# Mutations in an antibody Fv directed at tubulin-specific chaperone A

The target was tubulin-specific chaperone A from Mesangiospermae: MATLRNLKIKMSTCKRIVKELRSYEKDVEKEAAKTADMKEKGADPYDLKQQENVLAESRMMVPDCHKRLEAALADLKATLIGEAESTIAEVEAVVKPTEE

The starting Fv, numbered sequentially along each chain, was: VH: EVQLQQSGPELVQPGASVKISCKTSGYNFAIYSIHWVKQSHGKSLEWIGGIGLSSGLTSYKQSFKDKATLTVDKSSSTAYMELNSLTSEDSAVYYCATFGGGYWGQGTLVTVSA VL: DILLTQSPAILSVSPGERVSFSCRASQSVDDNLHWFQQRINGSPRLLIEYASDLQSGIPSRFSGSGSGTDFTLTINSVESEDIADYYCQQNDSRPYTFGSGTKLEIK

The two are predicted to dock like this:
């Protein structure tokens, strides 16, 4: 049914954004370690500055992805609640007698 | 459902630029990032970079940083990739896709005439 | 960069046979390894997500297994419609990478 397919799409979307977030977190860890190693070894100031920019860019991806995940989760919850309320209403219409 | 519709094929001369569009429709596109992939004839797929549709934040494979520019038009839910200074090595089919590859565009053939 | 090595380059089998596609990563990608089918003139199509998760709409004859560095895609009874190129892809860490592919031929 279209309803079940819609829920599956939203569940899959949440799972994919979680994985995307984990990928960005790994990138931050990698770039932070590289930056720390460059500082320890006394890297050229220009090269260090370029690496610090790369690290800063990687760090911005994490909170953005977190915000996207919160939105996707809220949408999934709203859809699940909406489907439950719709089904309850249909069942209640059958359970309640139609009187003259 | 999510759909990615790409612009049509391009035949261009060396040294020119081309801008490929990827129009997104369906489920709340503020949630997605769009990724671009190159497939040269007879070769495997190569990730170019990605862009968040809401934030416009970009990431690029290092080898494409000077070749490709990713942008987004939020009002039309359309992502773009511009390829500059084209050479015959840039002739390929270019795809847009969501992270993880759940949804793909149909591909855009770019042919750089010799 | 994480290198994905697919083997063999070409698989040639008869209808109904069981086939396995190998993908080996140069370092652990945990379960962040995905399998795609690409028919001639088509876009890649996601078959298996996260090493073993069969995608909606994909026939149950497809399955995936493995974790870390060694991954397998299996078709338990090949059908003629399965003629395609098959790719593995990792999105564990950037840059994201694809394997070189395995072509499946029938006969």
């Amino acid at each position: 049914m279209a309803t079940l397919r819609n829920l599956k799409i939203k569940m899959s979307t949440c799972k994919r954004i979680v994985k995307e977030l984990r990928s960005y977190e790994k990138d931050v860890e990698k770039e932070a370690a590289k930056t720390a190693d460059m500082k320890e070894k006394g890297a050229d100031p220009y090269d260090l500055k370029q690496q610090e920019n790369v690290l800063a860019e990687s760090r911005m991806m994490v909170p953005d992805c977190h915000k996207r995940l919160e939105a996707a989760l809220a949408d999934l919850k709203a859809t699940l609640i909406g489907e439950a309320e719709s089904t309850i209403a249909e069942v209640e219409a059958v359970v309640k007698p139609t009187e003259e | 459902e999510v759909q990615l519709q790409q612009s049509g094929p391009e035949l261009v001369q060396p040294g020119a630029s081309v801008k490929i569009s990827c129009k997104t429709s369906g489920y709340n596109f503020a949630i997605y990032s769009i990724h671009w992939v190159k497939q040269s004839h007879g070769k495997s797929l190569e990730w170019i970079g990605g862009i968040g549709l809401s934030s416009g934040l970009t990431s690029y494979k290092q080898s494409f940083k000077d070749k490709a520019t990713l942008t987004v038009d939020k009002s039309s839910s359309t992502a773009y990739m511009e390829l500059n200074s084209l050479t015959s090595e840039d002739s390929a089919v270019y795809y847009c896709a969501t992270f993880g590859g759940g949804y793909w565009g149909q591909g855009t053939l770019v042919t750089v005439s010799a | 960069d994480i290198l994905l090595t697919q083997s063999p380059a070409i698989l040639s089998v008869s209808p109904g046979e069981r086939v396995s596609f190998s993908c080996r990563a140069s370092q652990s990608v945990d379960d962040n390894l995905h399998w795609f089918q690409q028919r001639i003139n088509g876009s890649p199509r996601l078959l298996i997500e996260y090493a073993s998760d069969l995608q909606s709409g994909i026939p149950s004859r497809f399955s995936g297994s493995g974790s870390g560095t060694d991954f397998t895609l299996t078709i338990n009874s090949v059908e003629s419609e399965d003629i395609a190129d098959y790719y593995c892809q990792q999105n564990d860490s950037r840059p994201y990478t694809f394997g070189s592919g395995t072509k499946l031929e029938i006969k």

All complexes were modelled, so both the structures and the binding outcomes were predictions rather than measurements.

## Heavy Y32F and L57K

In terms of binding, heavy Y32F with L57K presumably made the mutant inferior to the starting template. Heavy F32 lost the tyrosine's hydrogen bond and packing with target T13. Heavy L57 had rested against target M60, M61 and D64, whereas lysine retained only M60, suggesting that a charged side chain suited this largely hydrophobic patch poorly.

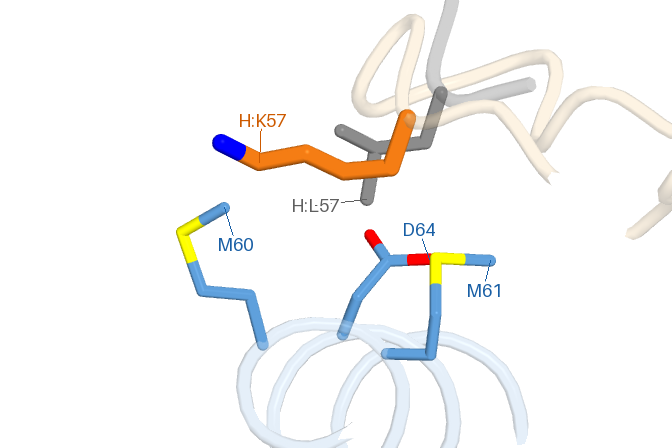
Heavy L57K is shown beside target M60, M61 and D64, with the old side chain gray, the new one orange and target residues blue. The close-ups each come from a single predicted structure, whose polar contacts are dashed; only those that persist from model to model count as bonds in the text.

## Heavy I31D and Y32F

The mutant bearing heavy I31D and Y32F was predicted to bind less well than the template. Heavy D31 preserved the backbone hydrogen bond to target R68 and contact with A72, but lost A71. Aspartate was probably a poor partner for these alanines, although heavy F32 also gave up the hydrogen bond to target T13.

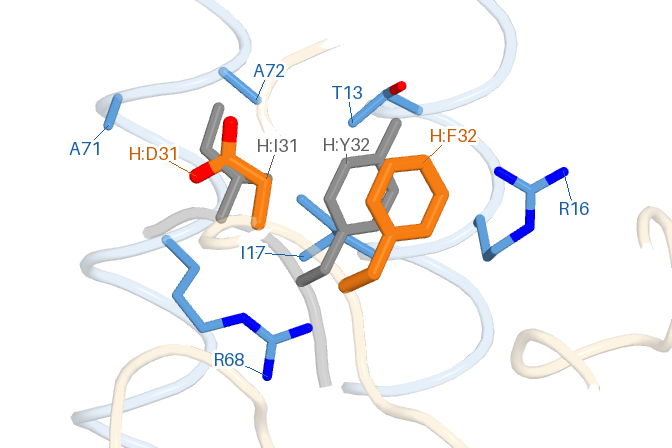
Heavy I31D and Y32F are shown with target T13, R68, A71 and A72.

## Heavy S55N and light Y50F

The mutant with heavy S55N and light Y50F underperformed the template in predicted binding. Heavy N55 still hydrogen-bonded to target D64, and light F50 extended its packing from target K19 to K15 and R16. These contacts did not explain the decline.

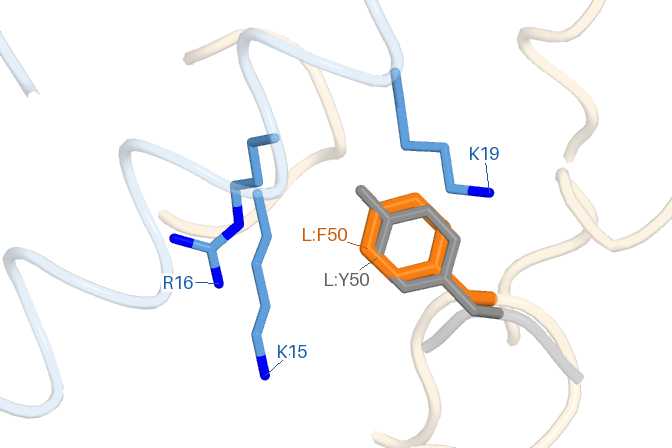
Light Y50F is shown with target K15, R16 and K19.

## Heavy S55N and F99I

Heavy S55N with F99I made the mutant far inferior to the template in expected binding. The complex could not be modelled reliably. In the template, heavy S55 had bonded to target D64 and heavy F99 had lain against target K19 and E20. That surface may have needed a broad aromatic ring, but F99I was not tested alone.

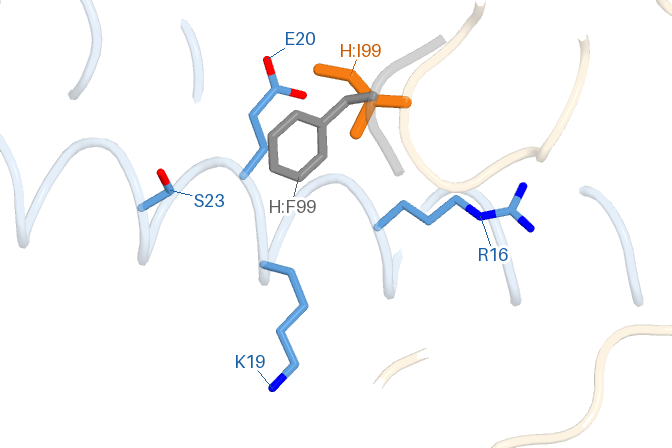
Heavy F99I is laid onto the template's pose, near target R16, K19, E20 and S23.

## Heavy Y32F and G102L

The mutant bearing heavy Y32F and G102L was predicted to bind about as well as the template, which was retained. Heavy F32 lost contact with target T13, while heavy L102 packed against target R16, which glycine had only grazed. The gain may have offset the loss.

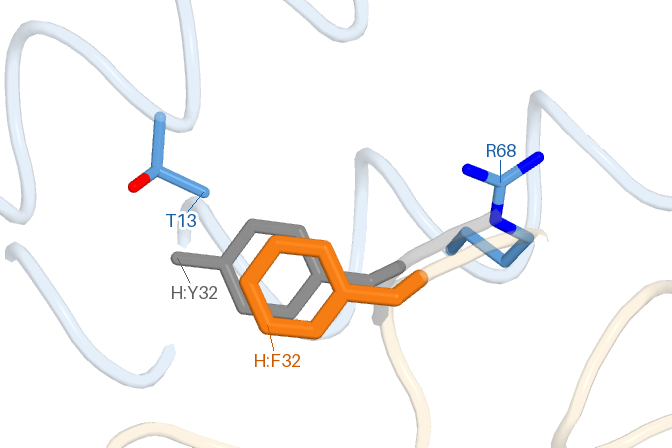
Heavy Y32F is shown with target T13 and R68.

## Light D30L and E49P

The mutant with light D30L and E49P fell far short of the template in predicted binding. No dependable pose emerged. The mutations removed carboxylates that had formed salt bridges, light D30 with target K26 and light E49 with target R16. Proline may also have distorted the framework beside CDR-L2.

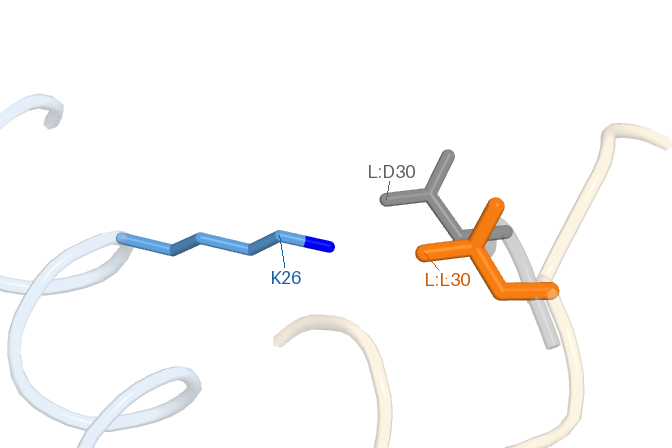
Light D30L is shown with target K26.

## Heavy G52P and S55P

As a binder, the heavy G52P and S55P mutant was predicted to be inferior to the template. Heavy P52 gained packing against target R68, but heavy P55 lacked the hydroxyl that had bonded to target D64. Heavy I31 also lost its backbone hydrogen bond to target R68, perhaps because the constrained CDR-H2 disturbed its surroundings.

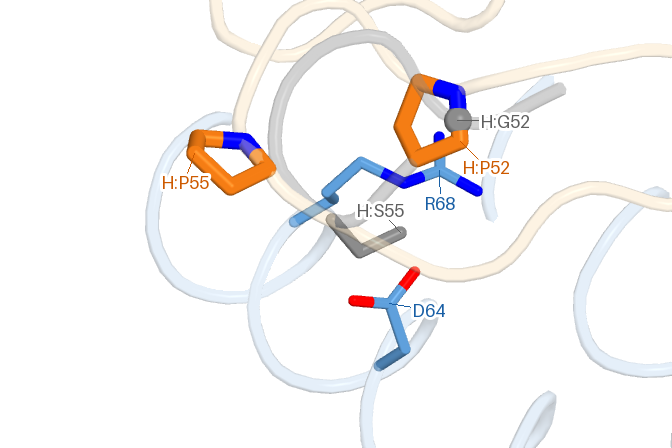
Heavy G52P and S55P are shown with target D64 and R68.

## Light Y50K and Y96H

The mutant bearing light Y50K and Y96H was expected to bind far worse than the template. Light K50 no longer lay against target K19, and light H96 lost the hydrogen bond to target S23. The pose shifted, breaking the salt bridges from light D31 and E49 to target K19 and R16, respectively. Repulsion between the new lysine and this basic patch plausibly contributed.

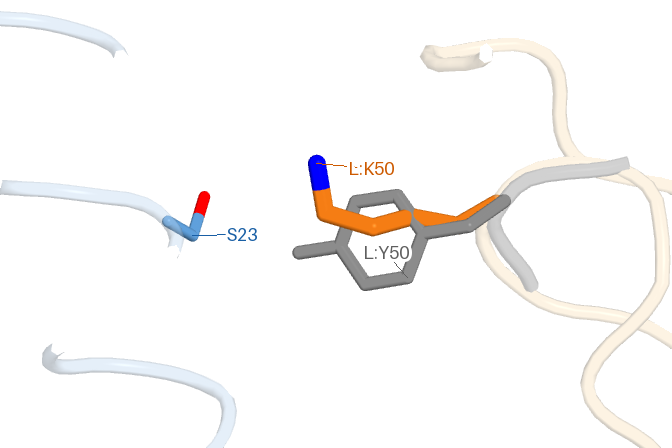
Light Y50K is shown near target S23, with the template laid onto the new pose.

## Heavy Y27L and light D92R

The mutant with heavy Y27L and light D92R was predicted to outbind the template and replaced it. The mutated sites did not explain this: heavy L27 lost the tyrosine's contacts with target K10 and D75, and light R92 exchanged a salt bridge with target K26 for a nearby like charge. Any benefit may have come from new packing elsewhere, where heavy I31 met target D75, heavy S59 met target M61 and light Y50 met target R16.

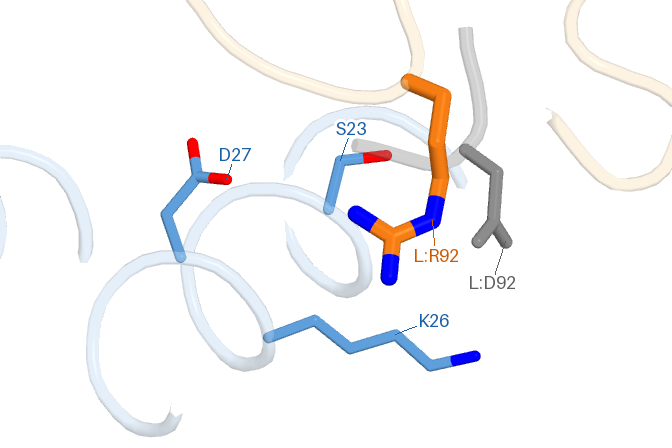
Light D92R is shown with target S23, K26 and D27.

## Heavy T58D and light N32L

Heavy T58D with light N32L left predicted binding on par with the template, and neither was kept. Before and after mutation, heavy position 58 only brushed target E57, as light position 32 did target S23. Such marginal contact probably explained their tolerance.

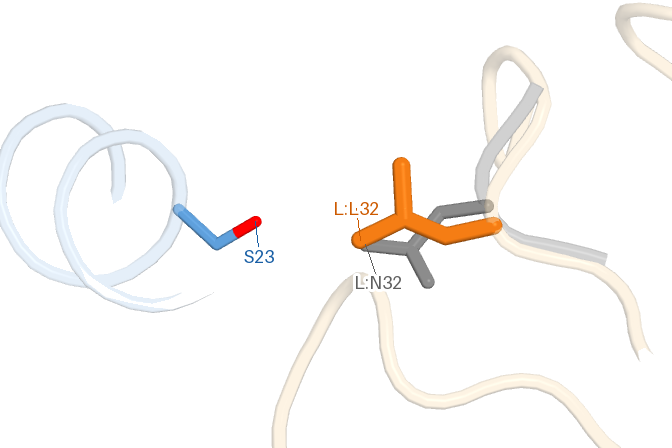
Light N32L is shown with target S23.

## Light R92K and R94V

The mutant bearing light R92K and R94V was computed to bind more weakly than the template. Light K92 gained a backbone hydrogen bond to target S23 but kept a positive charge beside K26. Light R94 had packed against target Y24, paired with D27 and hydrogen-bonded to S58. Valine lost all of these, possibly because it was too short to reach the surface.

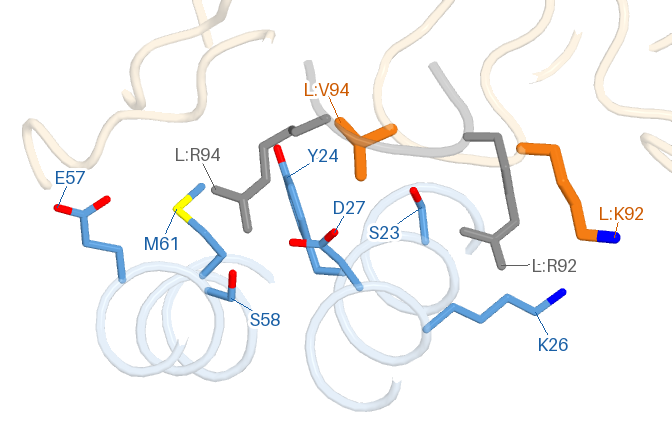
Light R92K and R94V are shown with target S23, Y24, K26, D27 and S58.

## Heavy F99Y and light R92L

The mutant with heavy F99Y and light R92L surpassed the template in predicted binding, and both mutations were carried forward. Heavy Y99 kept the ring's contact with target E20 and added R16. Light L92 packed against target K26, plausibly replacing repulsion with a fit to the lysine's aliphatic stem. Their contributions could not be separated.

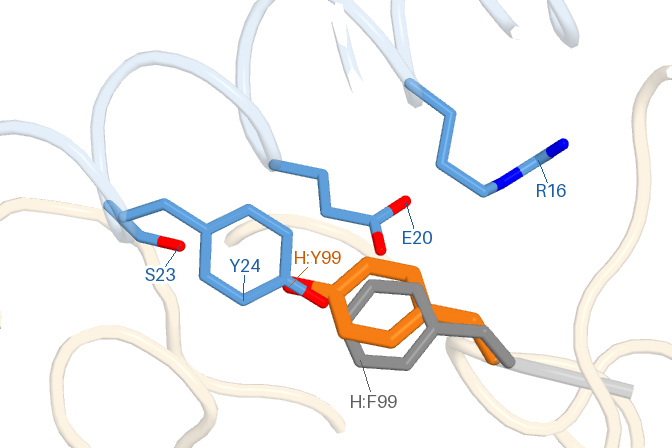
Heavy F99Y is shown with target R16, E20, S23 and Y24.

## Heavy G52S with light Y50D and R94L

Heavy G52S with light Y50D and R94L made the mutant superior in modelled binding, and it became the template. Heavy S52 hydrogen-bonded to target D64, where glycine had made no lasting contact. Light D50 stayed against target K19 and added a salt bridge, complementing the patch that lysine had apparently opposed. Light L94 surrendered the salt bridge to target D27 but, unlike valine, packed against Y24 and D27, suggesting that reach mattered more than charge. Heavy S33 also gained hydrogen bonds to target E20 and R68.

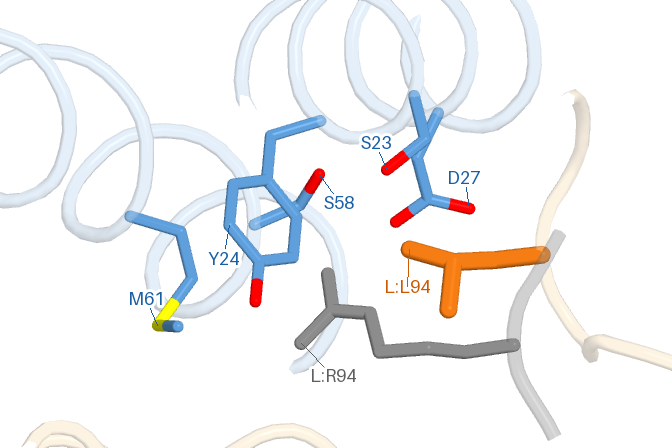
Light R94L is shown with target S23, Y24, D27, S58 and M61.

## Heavy S54Y and light L94M

The mutant bearing heavy S54Y and light L94M was expected to bind about as well as the template and was not adopted. Light M94 reproduced leucine's contacts with target Y24, D27 and K30. Heavy Y54 added packing against target K67 and R68, without evident net benefit.

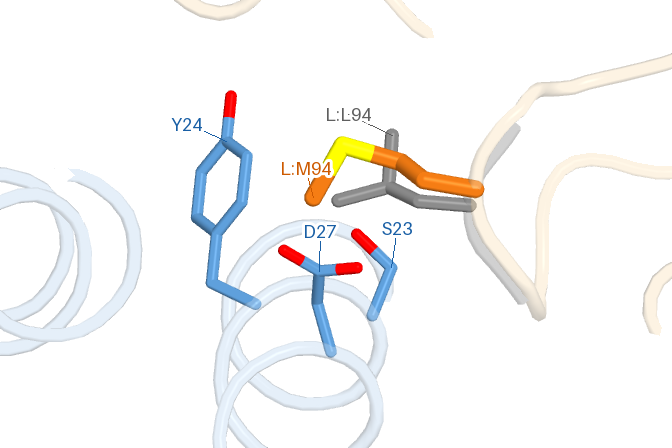
Light L94M is shown with target S23, Y24 and D27.

## Heavy S55L and Y99N

The mutant with heavy S55L and Y99N trailed the template in predicted binding. Heavy L55 could not maintain the hydrogen bond to target D64. Heavy N99 still engaged target E20 but no longer covered R16 and K19, again consistent with a preference for an aromatic ring.

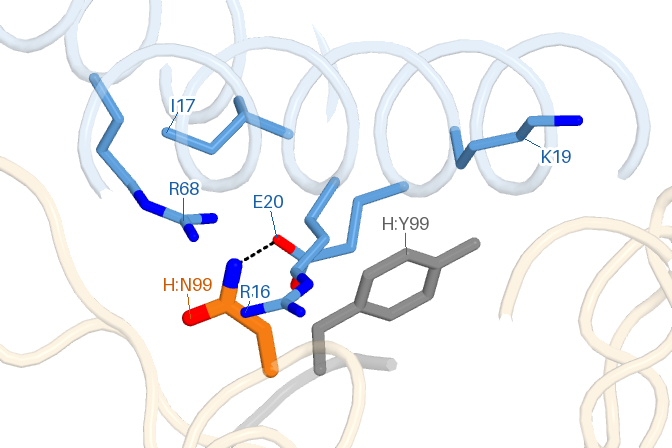
Heavy Y99N is shown with target R16, K19 and E20.

## Heavy L57F and light Q55N

In predicted binding, heavy L57F with light Q55N left the mutant on par with the template, which stood unchanged. Heavy F57 preserved leucine's packing against target M60 and D64. The shorter light N55 lost the hydrogen bond to target R16, perhaps balanced by new packing of light N32 and L94 against target K19 and S23, respectively.

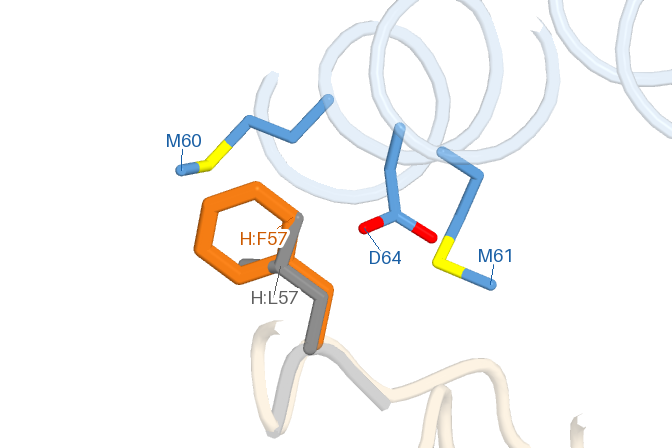
Heavy L57F is shown with target M60, M61 and D64.

## Heavy Y27L, G52S and F99Y with light Y50D, D92L and R94L

The best design carried these mutations and was predicted to bind far better than the starting Fv: VH: EVQLQQSGPELVQPGASVKISCKTSGLNFAIYSIHWVKQSHGKSLEWIGGISLSSGLTSYKQSFKDKATLTVDKSSSTAYMELNSLTSEDSAVYYCATYGGGYWGQGTLVTVSA VL: DILLTQSPAILSVSPGERVSFSCRASQSVDDNLHWFQQRINGSPRLLIEDASDLQSGIPSRFSGSGSGTDFTLTINSVESEDIADYYCQQNLSLPYTFGSGTKLEIK

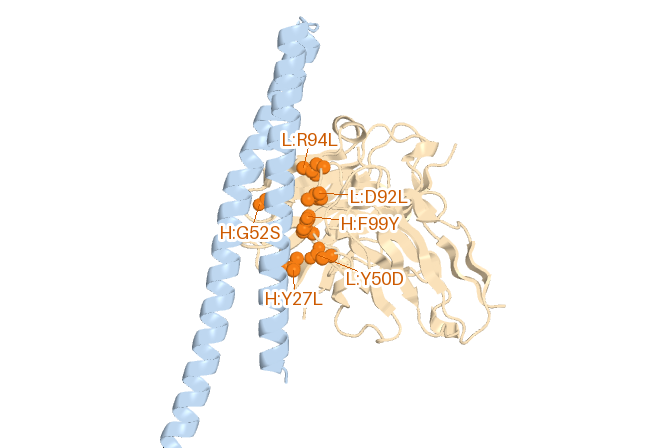
The final complex is shown with the target pale blue, the binder pale orange and side chains that differ from the start as orange spheres.

Because mutations were always combined, preferences at single positions remained inferences. The predictions favored acidic residues at light 31, 49 and 50 facing target R16 and K19, and an aromatic ring at heavy 99 spanning those residues and E20. They also favored nonpolar side chains with sufficient reach: leucine at light 92 against target K26, and leucine or methionine at light 94 against target Y24 and D27.

Elsewhere, the preferred arrangement placed serines at heavy 52 and 55 beside target D64, isoleucine at heavy 31 on target A71 and A72, and leucine or phenylalanine at heavy 57 on target M60. Tyrosines at heavy 32 and light 96 bonded to target T13 and S23, respectively. The predictions disfavored combinations containing lysine at light 50 or heavy 57, aspartate at heavy 31, valine at light 94, a nonaromatic residue at heavy 99, or prolines at heavy 52 and 55 or light 49.